Fitting a minibinder to a helical face of a DUF3791 protein

This site asks a binder to cover nonpolar and aromatic surface while accommodating the charges beside it. It lies on a DUF3791 domain-containing protein from Prevotellaceae, whose helices present small alanines, larger aliphatic side chains and tyrosines alongside glutamates and an arginine.

The target sequence: MEKRHLEKLIRLPLDELKLAFAASCVEGIARKTGKHYSEVYERMSKVGAIENYILKNYDTLHTESNEYVLEDVEEYIQNRERSATC

The starting minibinder, of 69 residues: MDKLFLKLEAIRLRMRIGEMLYRRDPNGSPEDIKLMTKVIGRVQYLLRINAPDEEFRKAIAEAKRILAQ

This is the structural model for those sequences.
Amino acid sequence: MEKRHLEKLIRLPLDELKLAFAASCVEGIARKTGKHYSEVYERMSKVGAIENYILKNYDTLHTESNEYVLEDVEEYIQNRERSATC
Amino acid sequence: MDKLFLKLEAIRLRMRIGEMLYRRDPNGSPEDIKLMTKVIGRVQYLLRINAPDEEFRKAIAEAKRILAQ
Repeated sequence: MEKRHLEKLIRLPLDELKLAFAASCVEGIARKTGKHYSEVYERMSKVGAIENYILKNYDTLHTESNEYVLEDVEEYIQNRERSATC
Repeated sequence: MDKLFLKLEAIRLRMRIGEMLYRRDPNGSPEDIKLMTKVIGRVQYLLRINAPDEEFRKAIAEAKRILAQ
């Protein structure tokens, strides 16, 4: 039995779940703020919110309510934006 | 346009088509159902193989045409 093939199959579904979760976060913030999806993506990407926060902390964040997650991600974005103005 | 954006856009549009398919009239056009199913499967495949950007752009364009109906 090839362990590498099993690992690839397991990781592929999880990677898709992480990406779907990230997409729902971007869209959720876009709906909440009334901004276009691509505008919100650019704002989040500028501070690394997707790769460095949402995807990195998937295990914790995906178990929380949608409303809690969006508020938490928004706080992360705001904190990073404030730090960039120092 | 970076790779992460293309993947997120593709997943988002796939979810929207899935919603459209779920809500569709069961007596609706079989051709439309087949097309929606094909695009959903195509996006899933492209994600699994980490396809080149151009494949994602083509799939996104087709998904947008379906959603514009």

The binder's first helix lies across target L19, A20, A22, A23 and I50, meets target Y37 and Y41, and reaches the target's charged E27 and R31. Every structure and outcome here reflects a computed picture of the interface, with nothing measured at the bench. Replacements always refer to the binder.

The first round tries T37D, at a second-helix position with no lasting target contact. The ranking hardly moves, and the starting design remains the running best. The aspartate finds no steady partner either, and binder K7 loses its contact with target L19 at no evident cost.

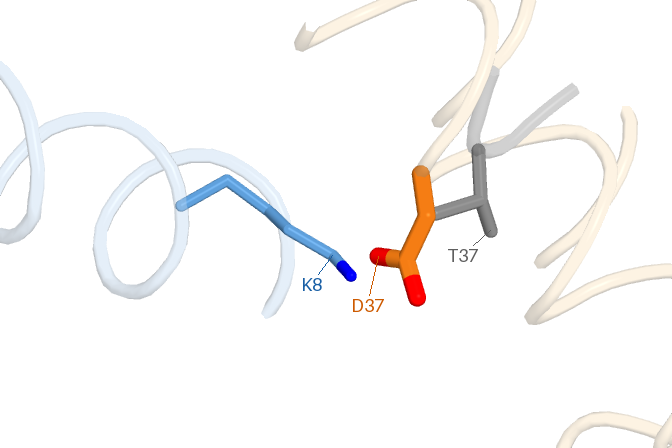
T37D with target K8, the old binder laid onto the new pose; the old side chain is gray, the new one orange and target residues blue. The close-ups each come from a single predicted structure, whose polar contacts are dashed; the text follows the consensus of the predictions, so the two can differ.

Next comes R12K, in the first helix, where the arginine lies against target E27 and Y37. The variant ranks higher and becomes the running best. Lysine keeps the E27 contact and gives up Y37. No added contact explains the gain, though the broad guanidinium may have been an awkward fit here.

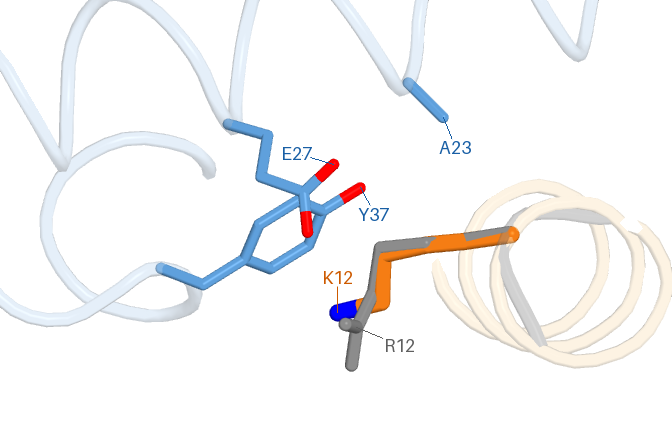
R12K with target A23, E27 and Y37, the old binder laid onto the new pose.

L4V+E9T changes a leucine resting on target I50 and E51 and a glutamate that grazes target Y37. The pair underperforms badly in silico and is dropped. V4 meets target Y41 instead, while T9 still only brushes Y37. Shorter reach at position 4 may matter, as may the modest helix propensity of both new residues.

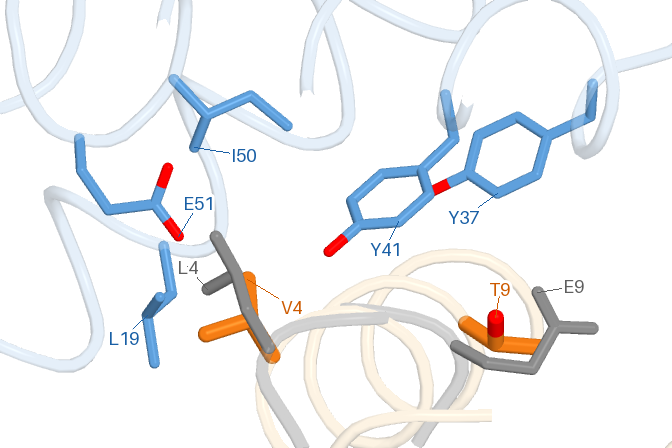
L4V+E9T with target Y37, Y41, I50 and E51.

D2F+Y22I replaces a loop aspartate that hydrogen-bonds to target Y41 and a first-helix tyrosine with no steady target contact. It is far inferior by the score. The variant cannot be placed reliably on the target, so its contacts are unknown. Phenylalanine cannot supply the aspartate's side-chain hydrogen bond, but Y22I could also disturb the binder itself.

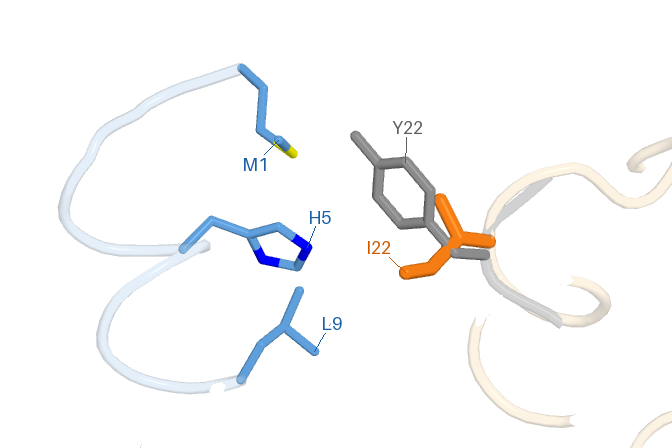
Y22I with target M1, H5 and L9, the variant laid onto the earlier design's pose.

F5L+R16Q alters the ring that lies against target Y37, S38 and Y41, and the arginine that forms a salt bridge with target E27. The combination is predicted to be severely damaging. No dependable binding arrangement emerges. Changing two well-separated contacts may loosen the whole helix, though neither replacement can be blamed alone.

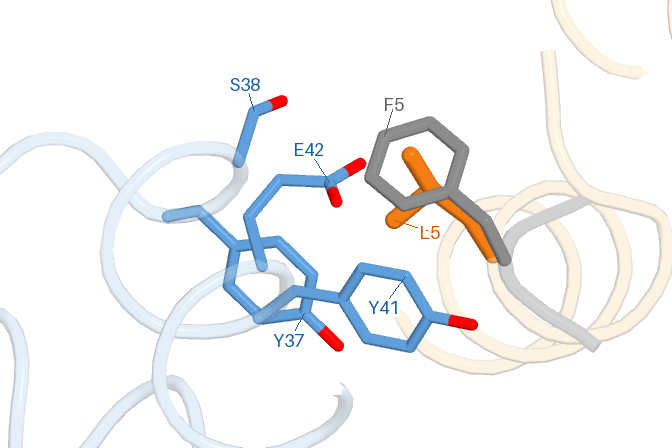
F5L with target Y37, S38, Y41 and E42.

K12I+T37D revisits the lysine beside target E27 and the threonine away from the interface. This design outperforms the running best by a wide margin in silico, and both replacements carry forward. I12 contacts target A23, V26, E27 and Y37, and binder E9 gains a hydrogen bond to Y37. Binder L4 trades target I50 for Y41, while binder F5 loses its backbone hydrogen bond to Y41. Since T37D alone made no difference earlier, K12I probably deserves the credit. Despite the nearby glutamate, this spot seems to suit a compact hydrophobe that covers the target's alanine and valine.

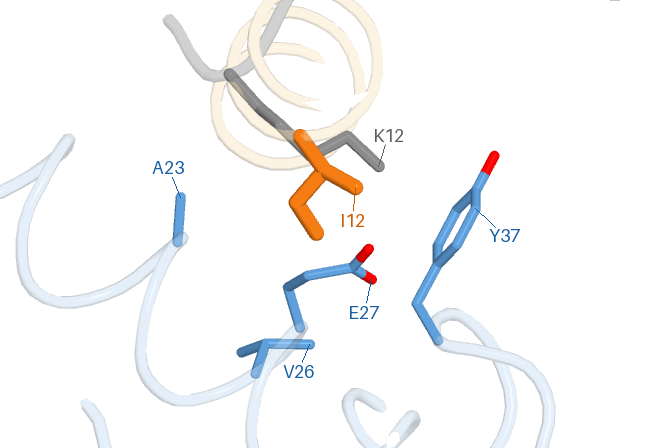
K12I with target A23, V26, E27 and Y37.

The following round is L4Y+E9Y+Q44N+L47N. Binder L4 touches target Y41 and E51, and E9 has its hydrogen bond to target Y37. On the second helix, Q44 skims target L12 and E16, and L47 rests on that same glutamate. The variant ranks lower. Y4 actually extends to target L19, I50 and L55, and Y9 stays on Y37, but N47 leaves E16, and binder L13 and R16 lose Y37. Broader contact at one end apparently fails to offset losses elsewhere.

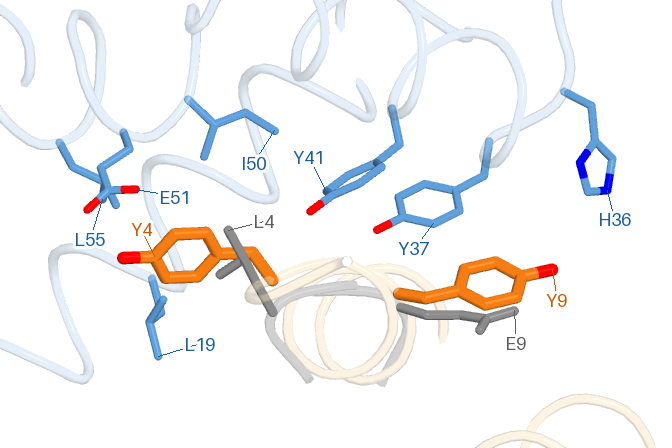
L4Y+E9Y with target L19, Y37, Y41, I50, E51 and L55.

L8I+Q44K changes the leucine seated among target L19, A22, A23 and Y41, along with the peripheral glutamine near target L12 and E16. It is predicted to be tolerated, without displacing the running best. I8 touches target A23, V26 and Y41, plausibly an even exchange of nonpolar contacts. K44 only grazes E16 despite its opposite charge, and binder R48 loses its salt bridge to that residue.

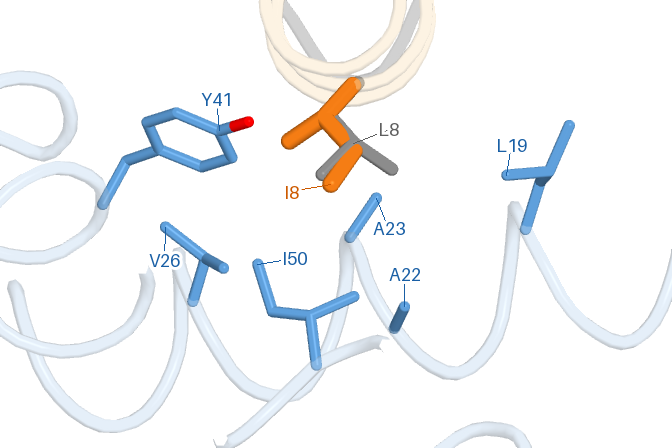
L8I with target L19, A22, A23, V26 and Y41.

In F5M+I11E+L13F+Q44I, the outgoing phenylalanine contacts target Y37, S38 and Y41, and the isoleucine covers target L19, A20 and A23. The leucine touches target Y37, and the glutamine skims target L12 and E16. The result is inferior by the score. The new side chains keep nearly the same partners, so contacts explain little. Putting the E11 carboxylate on a nonpolar patch is a plausible cost, but it is not tested separately.

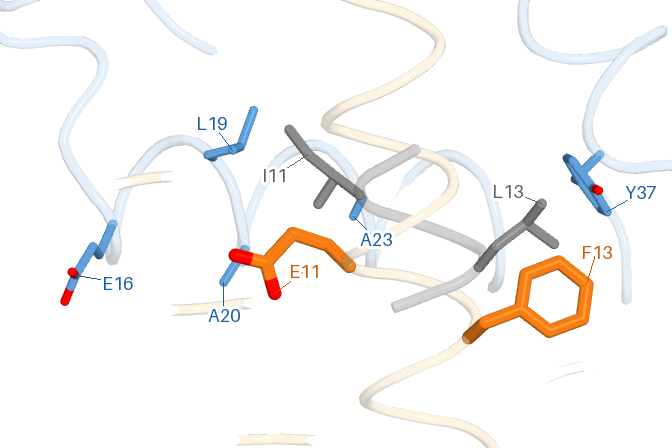
I11E+L13F with target L19, A20, A23 and Y37.

L4R+E9Q+Q44S+L47W returns to the leucine on target Y41 and E51, the glutamate bonded to target Y37, and the second-helix pair near target E16. It ranks far lower. With no trustworthy placement of the binder, the cause stays open. A new charge at position 4 and a bulky indole at 47 are both candidates.

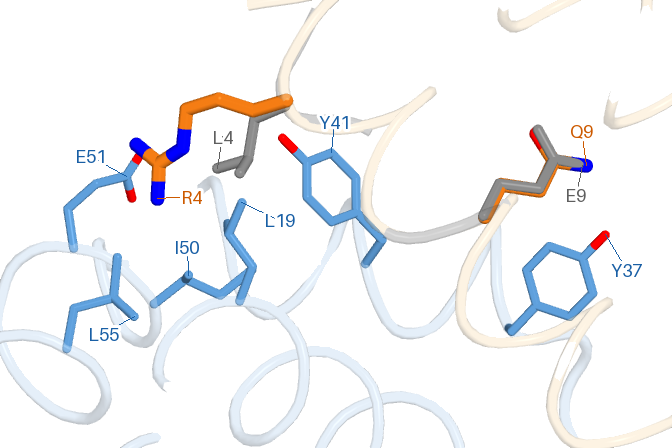
L4R+E9Q with target Y37, Y41, I50 and E51, the variant laid onto the earlier design's pose.

L4F+R16A+E19K+R48Y changes that same leucine and the binder's salt-bridging residues: R16 pairs with target E27, E19 with target R31, and R48 with target E16. The variant underperforms heavily in silico. The binder shifts, bringing F4 onto target K18, L19 and L55, while A16 and K19 touch target Y37 and Y48 has no lasting partner. The salt bridges are gone, as is the hydrogen bond from binder D2 to target Y41. The charge pairs may collectively help hold the helix in register, though F4 could also drive the move.

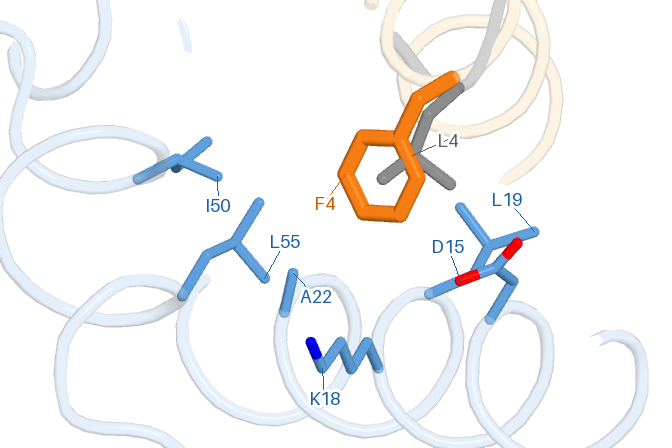
L4F with target K18, L19 and L55, the old binder laid onto the new pose.

L8I now appears alone, replacing the leucine among target L19, A22, A23 and Y41. It comes out about level with the running best and is not retained. Isoleucine exchanges target L19 and A22 for V26 and I50, suggesting that this nonpolar patch accommodates either isomer.

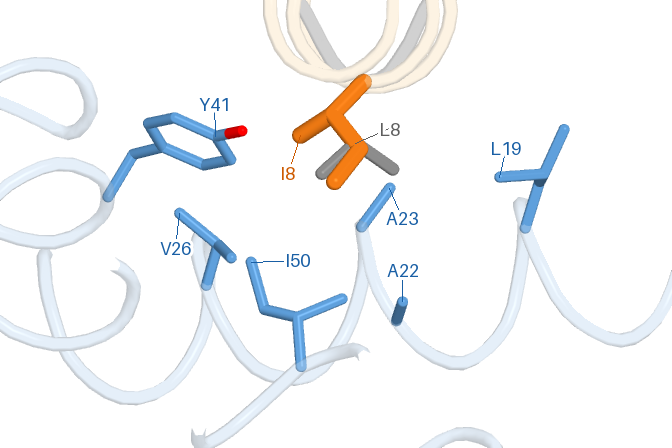
L8I with target L19, A22, A23, V26, Y41 and I50.

F5W enlarges the ring lying against target Y37, S38 and Y41. The replacement is predicted to be damaging. Tryptophan keeps those partners, but neighbouring binder L4 loses its contact with Y41. Perhaps the indole crowds this end of the helix without finding anything new to cover.

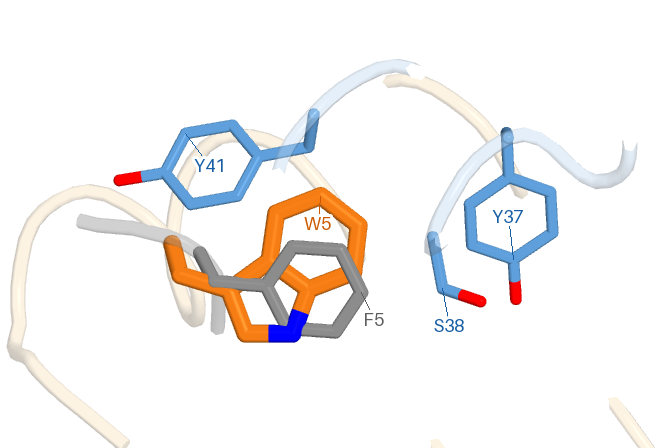
F5W with target Y37, S38 and Y41.

L8I+R16K+R42I+A63F combines changes to the leucine on the nonpolar patch and the arginine paired with target E27 with changes at second- and third-helix positions lacking steady target contact. It is superior by the score and becomes the running best, with all four replacements kept. I8 touches target A23, Y41 and I50. K16 preserves the salt bridge and, like the arginine, touches target Y37 and sits near the like-charged target R31. I42 and F63 stay off the interface. Because L8I alone was neutral, the gain presumably involves the others, perhaps through the binder's own packing, but the contacts do not settle it.

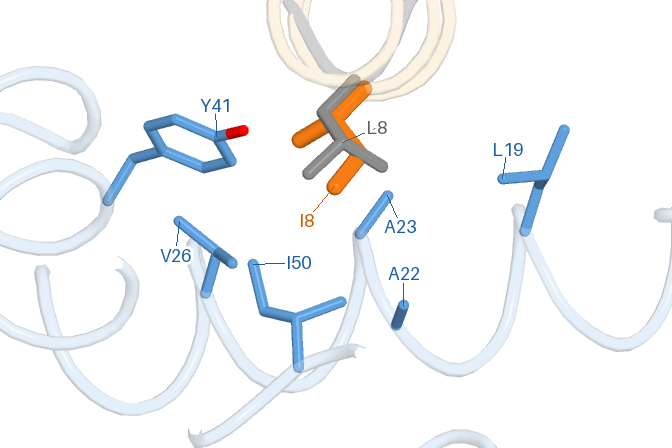
L8I with target A22, A23, V26, Y41 and I50.

F5E puts a carboxylate where the ring meets target Y37, S38 and Y41. The ranking is essentially unchanged, and phenylalanine stays. E5 retains only Y41, with a backbone hydrogen bond to it, while binder D2 loses its own bond to that tyrosine. In this background the ring appears to be dispensable.

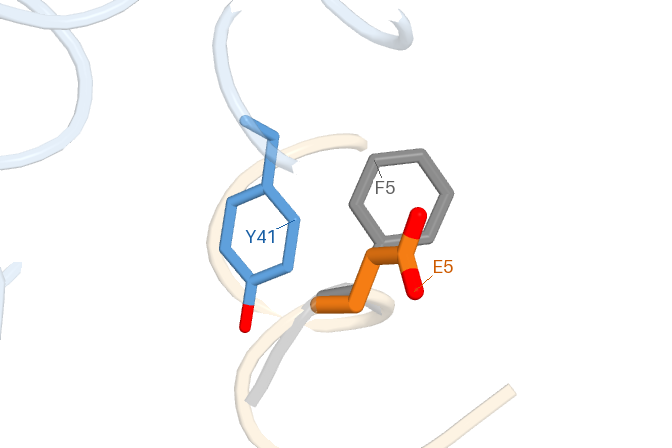
F5E with target Y41, the old binder laid onto the new pose.

L47K introduces a positive charge where leucine rests against target E16. This one underperforms in silico. Lysine still touches E16 but forms no salt bridge, so it may sacrifice nonpolar character without earning a charge pair in return.

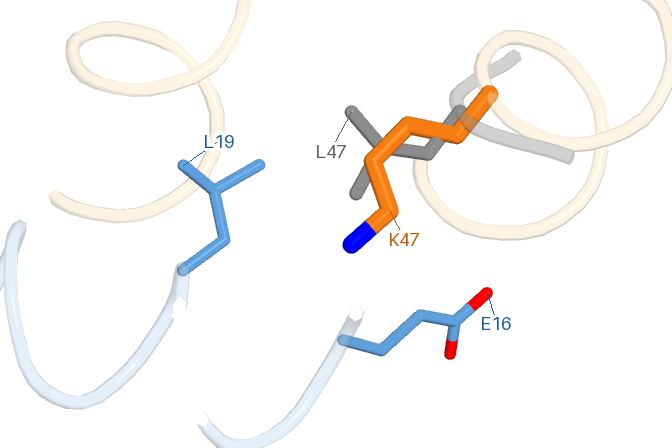
L47K with target E16 and L19, the old binder laid onto the new pose.

F5Y+M15V adds a hydroxyl to the ring on target Y37, S38 and Y41 and shortens a methionine lying against target E27. The pair is predicted to be tolerated, and the running best stands. Y5 keeps the ring's partners, V15 loses steady contact, and binder I8 picks up target V26. The methionine's contact seems either minor or compensated.

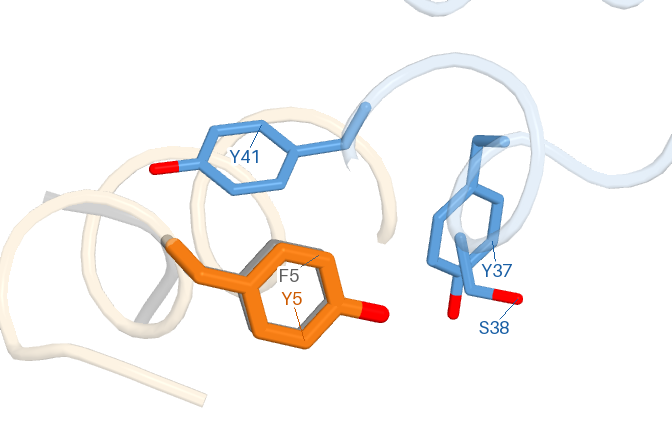
F5Y with target Y37, S38 and Y41.

F5V+I12L changes that ring again, together with the isoleucine on target A23, V26, E27 and Y37. The variant ranks much lower. V5 keeps only target Y41, and binder L12 holds E27 and Y37 but misses A23 and V26. Binder D2 also loses its hydrogen bond. Since F5E shed similar contacts harmlessly, side-chain shape at position 12 is the likelier cause, although valine near the start of the helix may contribute.

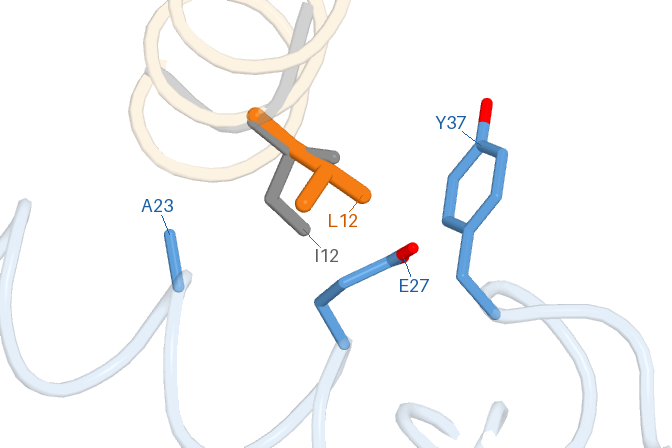
I12L with target A23, E27 and Y37, the old binder laid onto the new pose.

R48G removes a second-helix side chain that lies along target E16 and forms a salt bridge with it. The design is comparable by the score and is not adopted. Glycine scarcely reaches E16, which suggests that this bridge contributes little, as is common for charge pairs exposed to water.

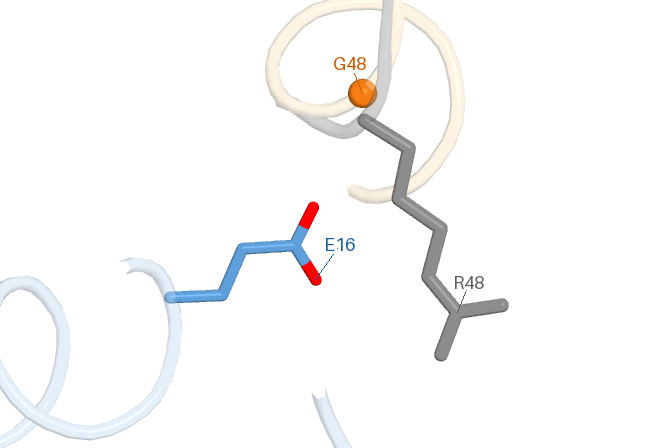
R48G with target E16.

The overall best is the design produced by L8I+R16K+R42I+A63F. It differs from the start by L8I+R12I+R16K+T37D+R42I+A63F, ranks far higher than the start, and has a confidently predicted interface.

Its sequence: MDKLFLKIEAIILRMKIGEMLYRRDPNGSPEDIKLMDKVIGIVQYLLRINAPDEEFRKAIAEFKRILAQ

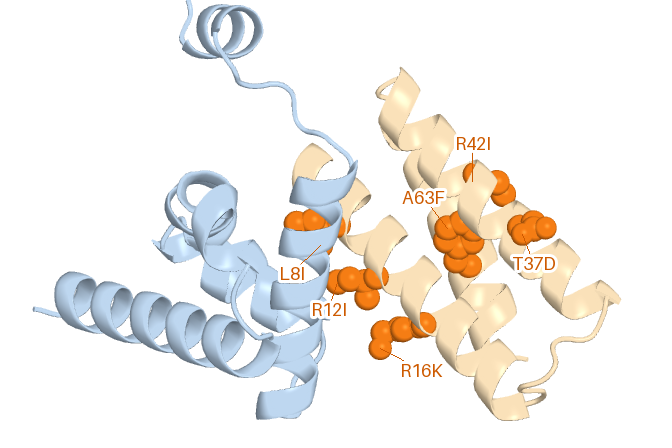
The final complex, with the target pale blue, the binder pale orange and the side chains that differ from the start as orange spheres.

The predictions favor a binder whose first helix lays a nonpolar stripe across the target. The clearest preference is at position 12, where isoleucine reaches target A23 and V26, as arginine, lysine and leucine do not. Position 8 accepts leucine or isoleucine. The best design also keeps leucine at 4 and isoleucine at 11, the latter over target L19, A20 and A23, though alternatives at both were tried only in combinations. Position 5 is more permissive, accepting phenylalanine, tyrosine or glutamate, while tryptophan is disfavored.

Around that stripe, the favored design offers polar partners: binder D2 and E9 for target Y41 and Y37, a positive residue at 16 for target E27, and glutamate at 19 for target R31. Their individual worth is unresolved. On the second helix, leucine is preferred to lysine at 47, and the arginine at 48 appears optional. The predictions argue against stripping several of these polar contacts at once, adding bulk merely to touch more surface, or choosing a positive side chain just because a target glutamate is close.